The target is an HU domain-containing protein from Bacteroidales.

Target sequence: MAILIRAIQRANPRDKNAPKKWYAVQNSTGLVPETKVAELIADETTLNPSEALMSIRQLRKVIQRLMADGHSVKLGDWGTFSPSLNSRGKDKKEDLKATDINCVNINFQPGEELKAAMQKVDFVWIDKLVEGKTNTGGGSGESGSDRPEIE

Starting minibinder sequence: SNADERNARNDRENDEFVRTLTPLQAEAFLRTIEALKLIFVDDGMAEARARAGIADPGEVAEDLDFGRKLGASFDRQIAVIRRVIRELRAAQ

Computed backbone of the complex, before any changes:
């Protein structure tokens, strides 16, 4: 898995005479919506996109139901959903009452599988990827139009 | 409280983990957590179903309360990750 990166040049807004510097930034692809996630799942399974979407939504409801019953839900080594109590403290155990519970918090915490995946993310310069394409949209936009440099 | 202690532990764990990443890997992690929030927190479908007569209003209220609480957990993680990214970039 690789993150596309590109170079941008930025001036120092506090010193117009300072040399501009080049920085690496992620070539943003935007936020992937739930419906697109379902399409990707369908492409890799025997599910159609509607079935994949319903499975995502049903997983959410099942997690909610199990946690409402006081369970933690662990999805392998990927992540854990857990309830926790917010209560007032008491000096003695026998003074603690159910009315001392202020609320129930809901937590998600990443597991080791998700963390390891983030440590394996690679970076690819987008212009090196595009260099293999000599006759594409670059030709249509090269007549003076810049490429996606952001300031 | 136990919830406050868990939040502090999770915040510390997330802080420590993000510091093991490069800034670009940390951005990828941030986007991953943001995507998980979108997938697992229902912002309006329960209300839309209740308005269409498909879901009971009481179930809608429970779903929204659960989503708010889970969304707060994701938001806390997102805030930690963003803060650490800013600190790492400022130290460069």

All structures and binding effects described here were predicted by computation, and none was measured in a laboratory.

## Variant 1: binder position 24

The change p.Leu24Val was predicted to leave binding about the same. In the binder's second helix, valine touched target Phe123 as leucine had, suggesting that a shorter hydrophobic side chain sufficed. Binder Ala28 gained contact with target Val121, while binder Thr20 lost its hydrogen bond to target Gln119. The starting design remained the running best.

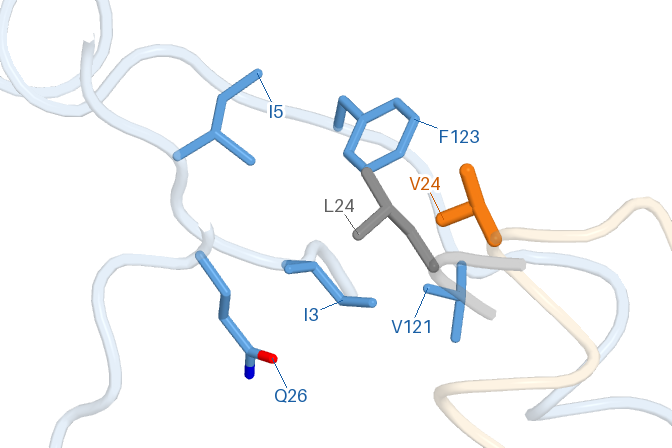
The p.Leu24Val change near target Val121 and Phe123, with the old side chain gray, the new one orange and target residues blue. These views use one predicted model apiece and draw its polar contacts as dashes; a bond that most other predictions lack is treated as absent in the text.

## Variant 2: binder position 1

With p.Ser1Ala, the complex was expected to be about as stable as before. Serine at the binder's tip had rested against target Asn86, whereas alanine only grazed target Ser84 and Leu85. Chain ends are often mobile, which may explain the indifference. Serine stayed.

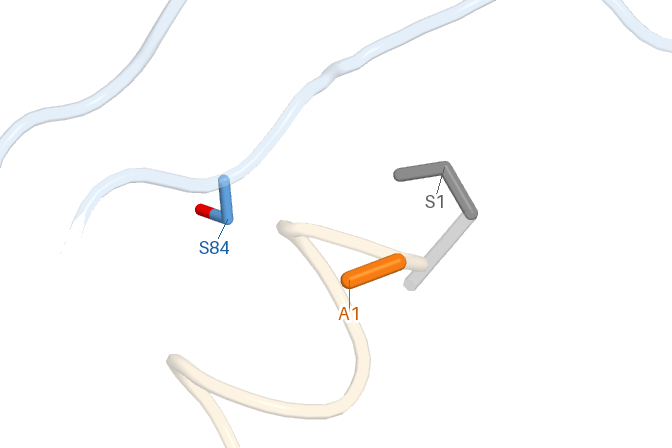
The p.Ser1Ala change near target Ser84, with the old binder laid onto the new pose.

## Variant 3: binder positions 49 and 66

The pair p.Arg49Phe + p.Phe66Leu was predicted to diminish binding greatly, and the variant could not be placed reliably on the target. Binder Arg49 had made no consistent contact, but Phe66, in the third helix, had lain against target Gln64, Met67 and Ile106. Leucine may have filled that space poorly, although exchanging a charged residue for a greasy ring at position 49 could also have been responsible. Neither change was kept.

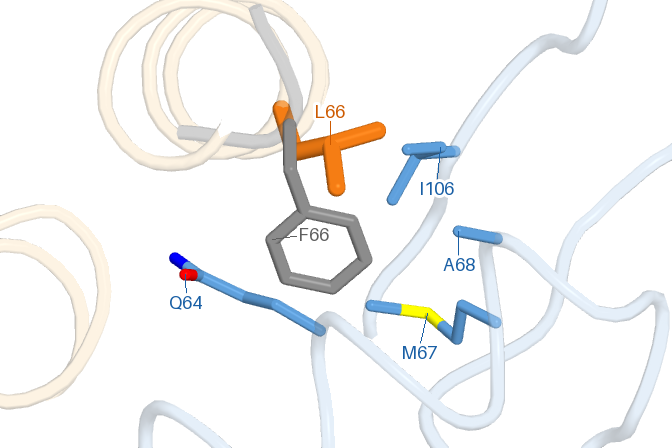
The p.Phe66Leu change beside target Gln64, Met67, Ala68 and Ile106.

## Variant 4: binder position 63

The variant carrying p.Asp63Asn was expected to be a far weaker binder, and its position on the target was uncertain. Aspartate in the third helix had hydrogen-bonded to target Gln64. Asparagine is similar in size but neutral, so the negative charge, close to target Lys61, may have mattered. Aspartate was retained.

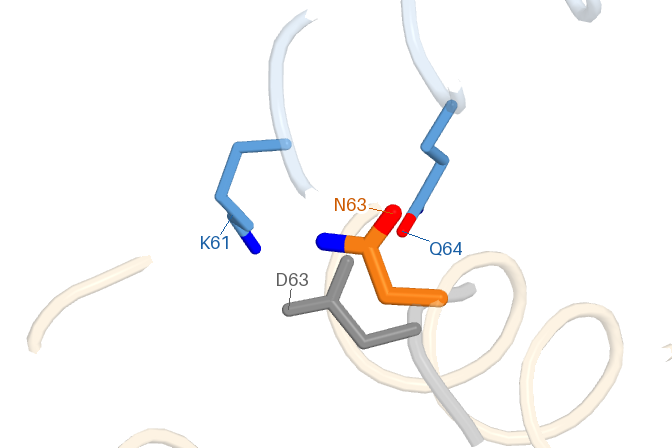
The p.Asp63Asn change near target Lys61 and Gln64, with the variant laid onto the earlier design's pose.

## Variant 5: binder position 38

The change p.Leu38His was predicted to boost binding. Both side chains, projecting from the second helix, leaned on Leu31 in a target loop, so the contacts did not explain the gain. Histidine may suit a partly exposed site by offering both a flat face and polar atoms. This variant became the running best.

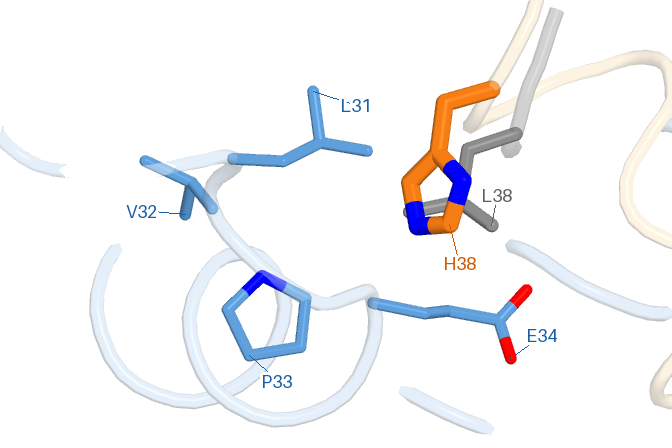
The p.Leu38His change beside target Leu31, Val32, Pro33 and Glu34.

## Variant 6: binder position 29

Introducing p.Phe29His was predicted to destabilize the complex severely, leaving no trustworthy binding arrangement. Phenylalanine in the second helix had nestled against target Pro110 and Met118. Those nonpolar neighbors probably offered little to satisfy histidine's ring nitrogens, which would have to give up water to be buried. The change was dropped.

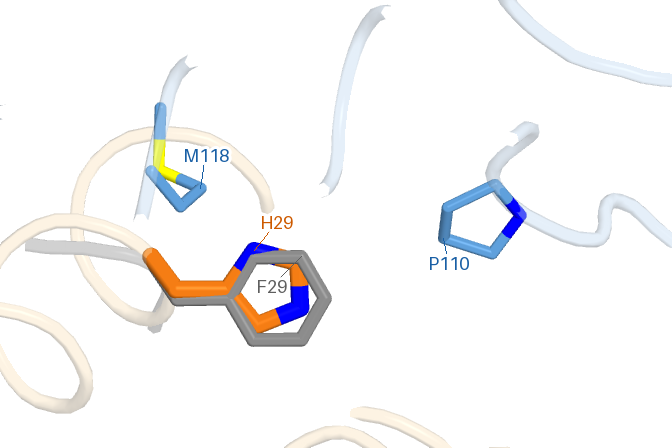
The p.Phe29His change near target Pro110 and Met118, with the variant laid onto the earlier design's pose.

## Variant 7: binder positions 6 and 25

Together, p.Arg6Val + p.Gln25Lys were expected to make a stronger binder. In the first helix, arginine had touched target Asn107, while valine met target Ser84 instead, and binder Asn7 lost its hydrogen bond to target Asn107. Lysine preserved glutamine's hydrogen bond to the backbone of target Gln119 and its packing against that residue and Phe123. These contacts gave no clear reason for the gain, and neither change could be credited alone. Both joined His38 in the new running best.

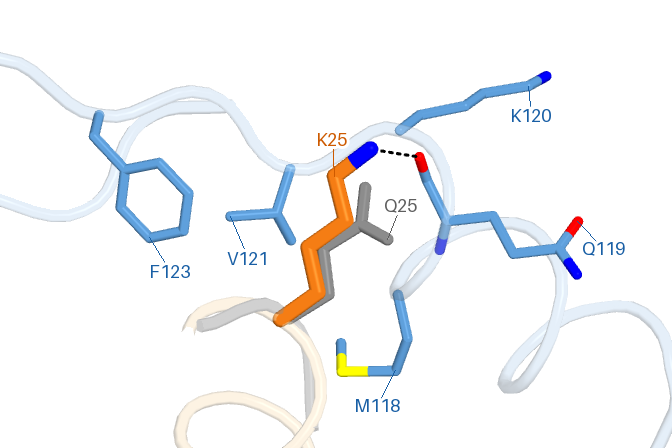
The p.Gln25Lys change among target Met118, Gln119, Lys120, Val121 and Phe123.

## Variant 8: binder position 3

No appreciable shift in binding was predicted for p.Ala3Val. Alanine in the first helix had touched target Asn86 and formed a backbone-to-backbone hydrogen bond with target Leu85. Valine spread across target Ser84, Leu85, Asn86, Cys103 and Asn105, its backbone now bonding to Asn86, while binder Ser73 lost contact with target Asn107. Broader contact brought no net benefit, and alanine stayed.

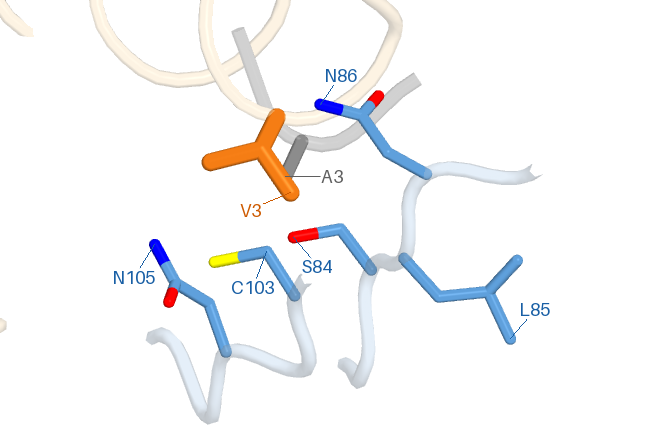
The p.Ala3Val change beside target Ser84, Leu85, Asn86, Cys103 and Asn105.

## Variant 9: binder positions 6 and 17

The combination p.Val6Phe + p.Phe17Tyr was predicted to diminish binding. Phenylalanine at position 6 reached beyond target Ser84 to Asn107 and Gln109, and tyrosine kept the contact with target Lys115 while adding a hydrogen bond to its backbone. However, binder Asn10 and Glu13 no longer rested on target Gln109, and Glu13 lost its salt bridge to target Lys115. The added bulk may have nudged the first helix out of place. Both changes were discarded.

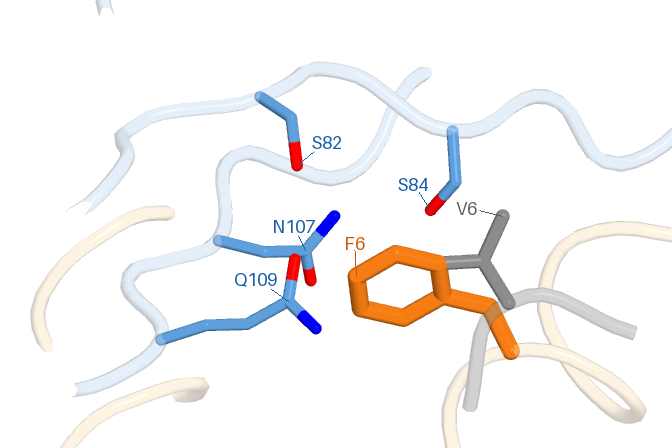
The p.Val6Phe change near target Ser82, Ser84, Asn107 and Gln109.

## Variant 10: binder position 34

The variant with p.Glu34Asp was expected to bind about as well as the running best. Glutamate in the second helix had only brushed target Leu31, and the shorter aspartate made no lasting contact. Little seemed to depend on that reach, and the change was not adopted.

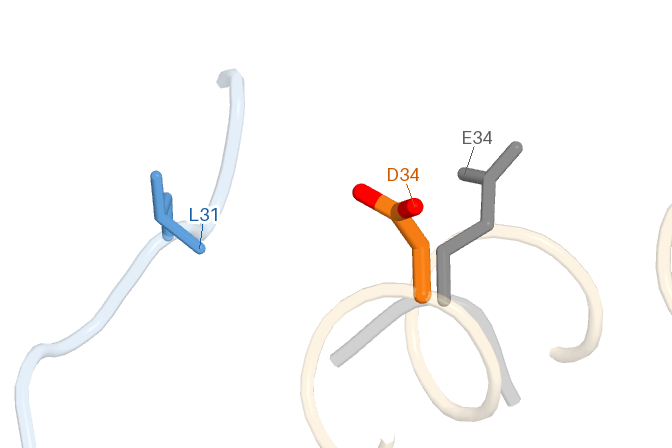
The p.Glu34Asp change near target Leu31.

## Variant 11: binder positions 10 and 44

Combining p.Asn10Gln + p.Gly44Leu was predicted to destabilize the complex. Where asparagine had simply touched target Gln109, glutamine hydrogen-bonded to it and to the backbone of target Phe108. Leucine pressed against target Arg60, which glycine had scarcely reached. Yet binder Glu13 lost its contact with target Gln109 and its salt bridge to target Lys115, and binder Asn14 lost its hydrogen bond to Gln109. The new interactions apparently did not repay those losses, and the running best stood.

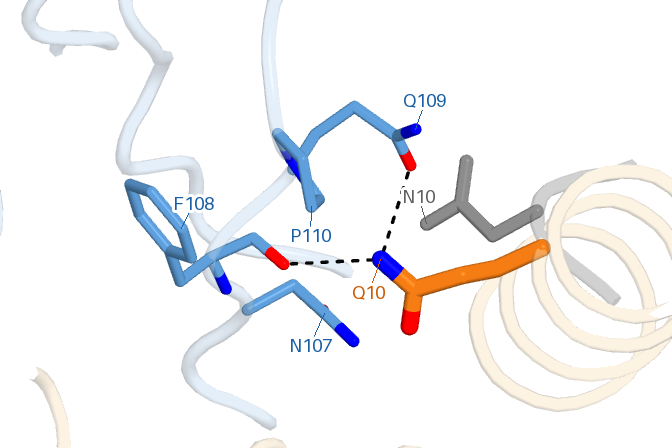
The p.Asn10Gln change beside target Asn107, Phe108, Gln109 and Pro110.

## Variant 12: binder positions 24 and 47

A weaker binder was expected from p.Leu24Tyr + p.Glu47Pro. Tyrosine maintained leucine's contact with target Phe123, and binder Arg31 gained a hydrogen bond to target Gln26. Proline, though, gave up glutamate's contact with target Arg57. Lacking a backbone NH, it may also have strained the second helix, but its effect was not separated from tyrosine's. Neither was carried forward.

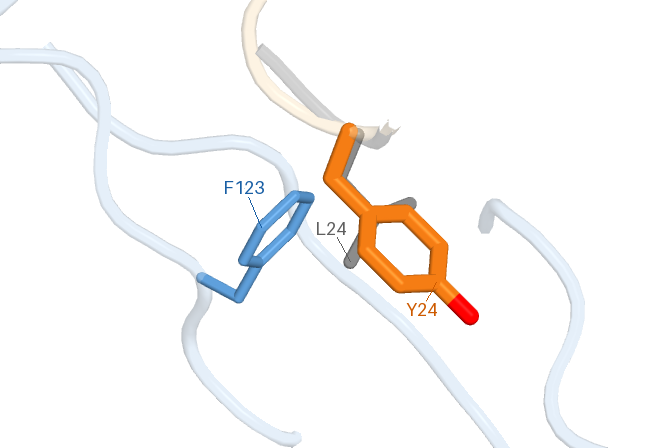
The p.Leu24Tyr change beside target Phe123.

## Variant 13: binder positions 34 and 73

The changes p.Glu34Leu + p.Ser73Trp were predicted to diminish binding sharply. Leucine lost glutamate's faint contact with target Leu31. Serine in the third helix had touched target Asn107 and hydrogen-bonded to the backbone of target Phe108, whereas tryptophan lay at a different site, against target Lys61, Val62 and Arg65. Binder Glu13 and Asn14 also lost their hold on target Gln109 and Lys115. This suggested that the large ring forced a different docking arrangement, though it was not tested alone. Both changes were set aside.

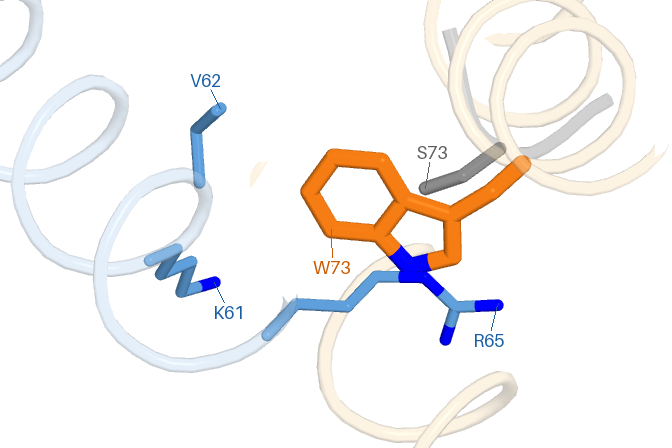
The p.Ser73Trp change near target Lys61, Val62 and Arg65, with the old binder laid onto the new pose.

## Variant 14: binder position 29

For p.Phe29Leu, the predicted stability of the complex was essentially unchanged. Leucine kept the contact with target Met118 but not Pro110. Binder Arg89 gained a hydrogen bond to the backbone of target Ala24, and binder Asp63 lost a salt bridge to target Lys61, so that bridge alone was unlikely to explain aspartate's importance. Set beside p.Phe29His, the result suggested that position 29 needed hydrophobicity more than a ring. Phenylalanine stayed.

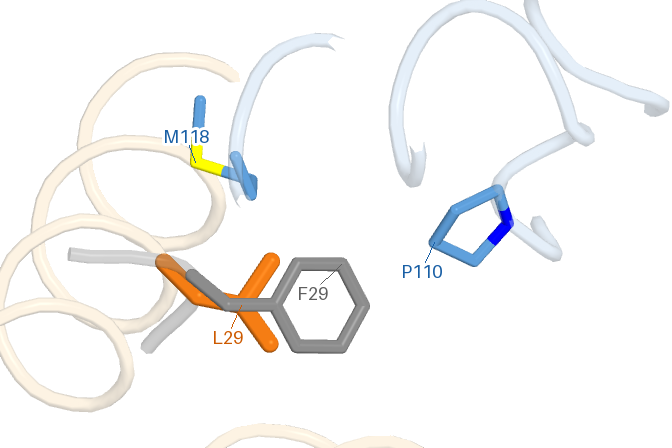
The p.Phe29Leu change near target Pro110 and Met118.

## Variant 15: binder positions 28 and 51

The pair p.Ala28Gly + p.Arg51Met, both in the second helix, was predicted neither to boost nor to diminish binding. Alanine had skimmed target Ile3 and Met118, and glycine skimmed only Met118. Methionine removed a positive charge near target Lys61 but found no stable partner. Both effects may have been small, or they may have canceled. The running best was unchanged.

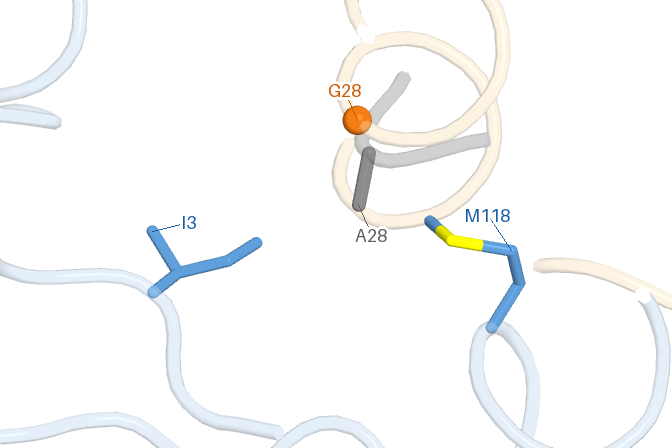
The p.Ala28Gly change near target Ile3 and Met118.

## Variant 16: binder positions 43 and 77

With p.Asp43Ile + p.Gln77Arg, the design was expected to be a much weaker binder. Isoleucine touched target Glu34 and Arg60, removing aspartate's like-charge pairing with Glu34 but also its hydrogen bond to that residue's backbone. Arginine kept glutamine's hydrogen bond to the backbone of target Phe108, and also bonded to target Gln109 and lay along it and Pro110.

Binder Glu13 traded packing against target Gln109 for a hydrogen bond and lost its salt bridge to target Lys115, while binder Asn14 lost its bond to Gln109. Binder Glu47 also came near the like-charged target Glu34. Arginine may have crowded the first helix, but either change could have contributed, and neither was kept.

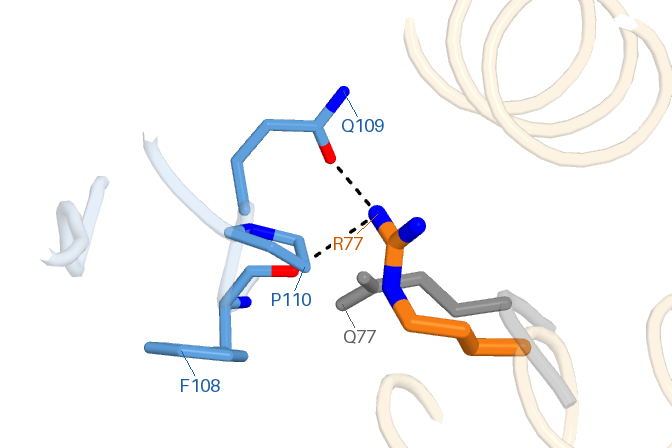
The p.Gln77Arg change beside target Phe108, Gln109 and Pro110.

## The overall best design

The best design was variant 7, carrying p.Arg6Val + p.Gln25Lys + p.Leu38His. It was expected to be a far stronger binder than the starting design, and its interface was modelled with confidence.

Final sequence: SNADEVNARNDRENDEFVRTLTPLKAEAFLRTIEALKHIFVDDGMAEARARAGIADPGEVAEDLDFGRKLGASFDRQIAVIRRVIRELRAAQ

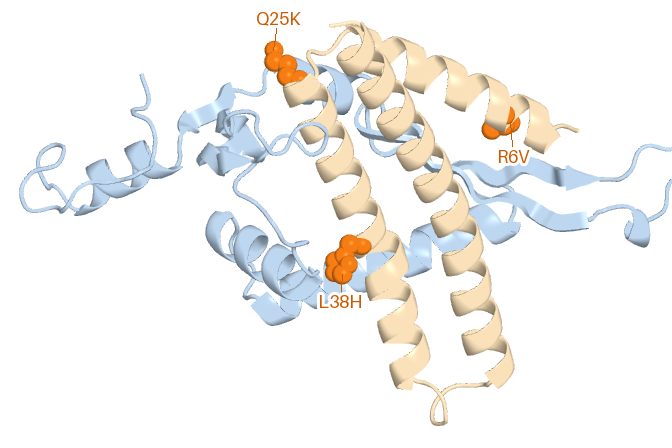
The whole final complex, with the target pale blue, the binder pale orange and side chains that differ from the start as orange spheres.

## What the predictions favored

The predictions favored a hydrophobic center. Binder Leu36, Phe40, Phe66, Leu70 and Phe74 together covered target Met67, Trp78, Phe81, Ile106 and Phe108, although none was changed in isolation. Binder position 29, facing target Met118, accepted phenylalanine or leucine but not the more polar histidine, and position 24 accepted leucine or valine against target Phe123.

Around that center, the favored binder residues were aspartate at 63 near target Gln64, histidine at 38 against target Leu31, and valine at 6 together with lysine at 25. Binder Ser73 and Gln77 supplied hydrogen bonds to the backbone of target Phe108, while binder Asn10, Glu13 and Asn14 engaged target Gln109 and Lys115. Every variant that broke the salt bridge from binder Glu13 to target Lys115 was predicted to bind more weakly, even when it made new contacts.

The predictions argued most directly against neutralizing binder Asp63 or burying a polar ring at position 29. On the less certain evidence of paired changes, they also disfavored shrinking binder Phe66, placing proline at position 47, and crowding the target strand from Asn107 to Pro110 with larger side chains at binder positions 6, 10, 73 or 77.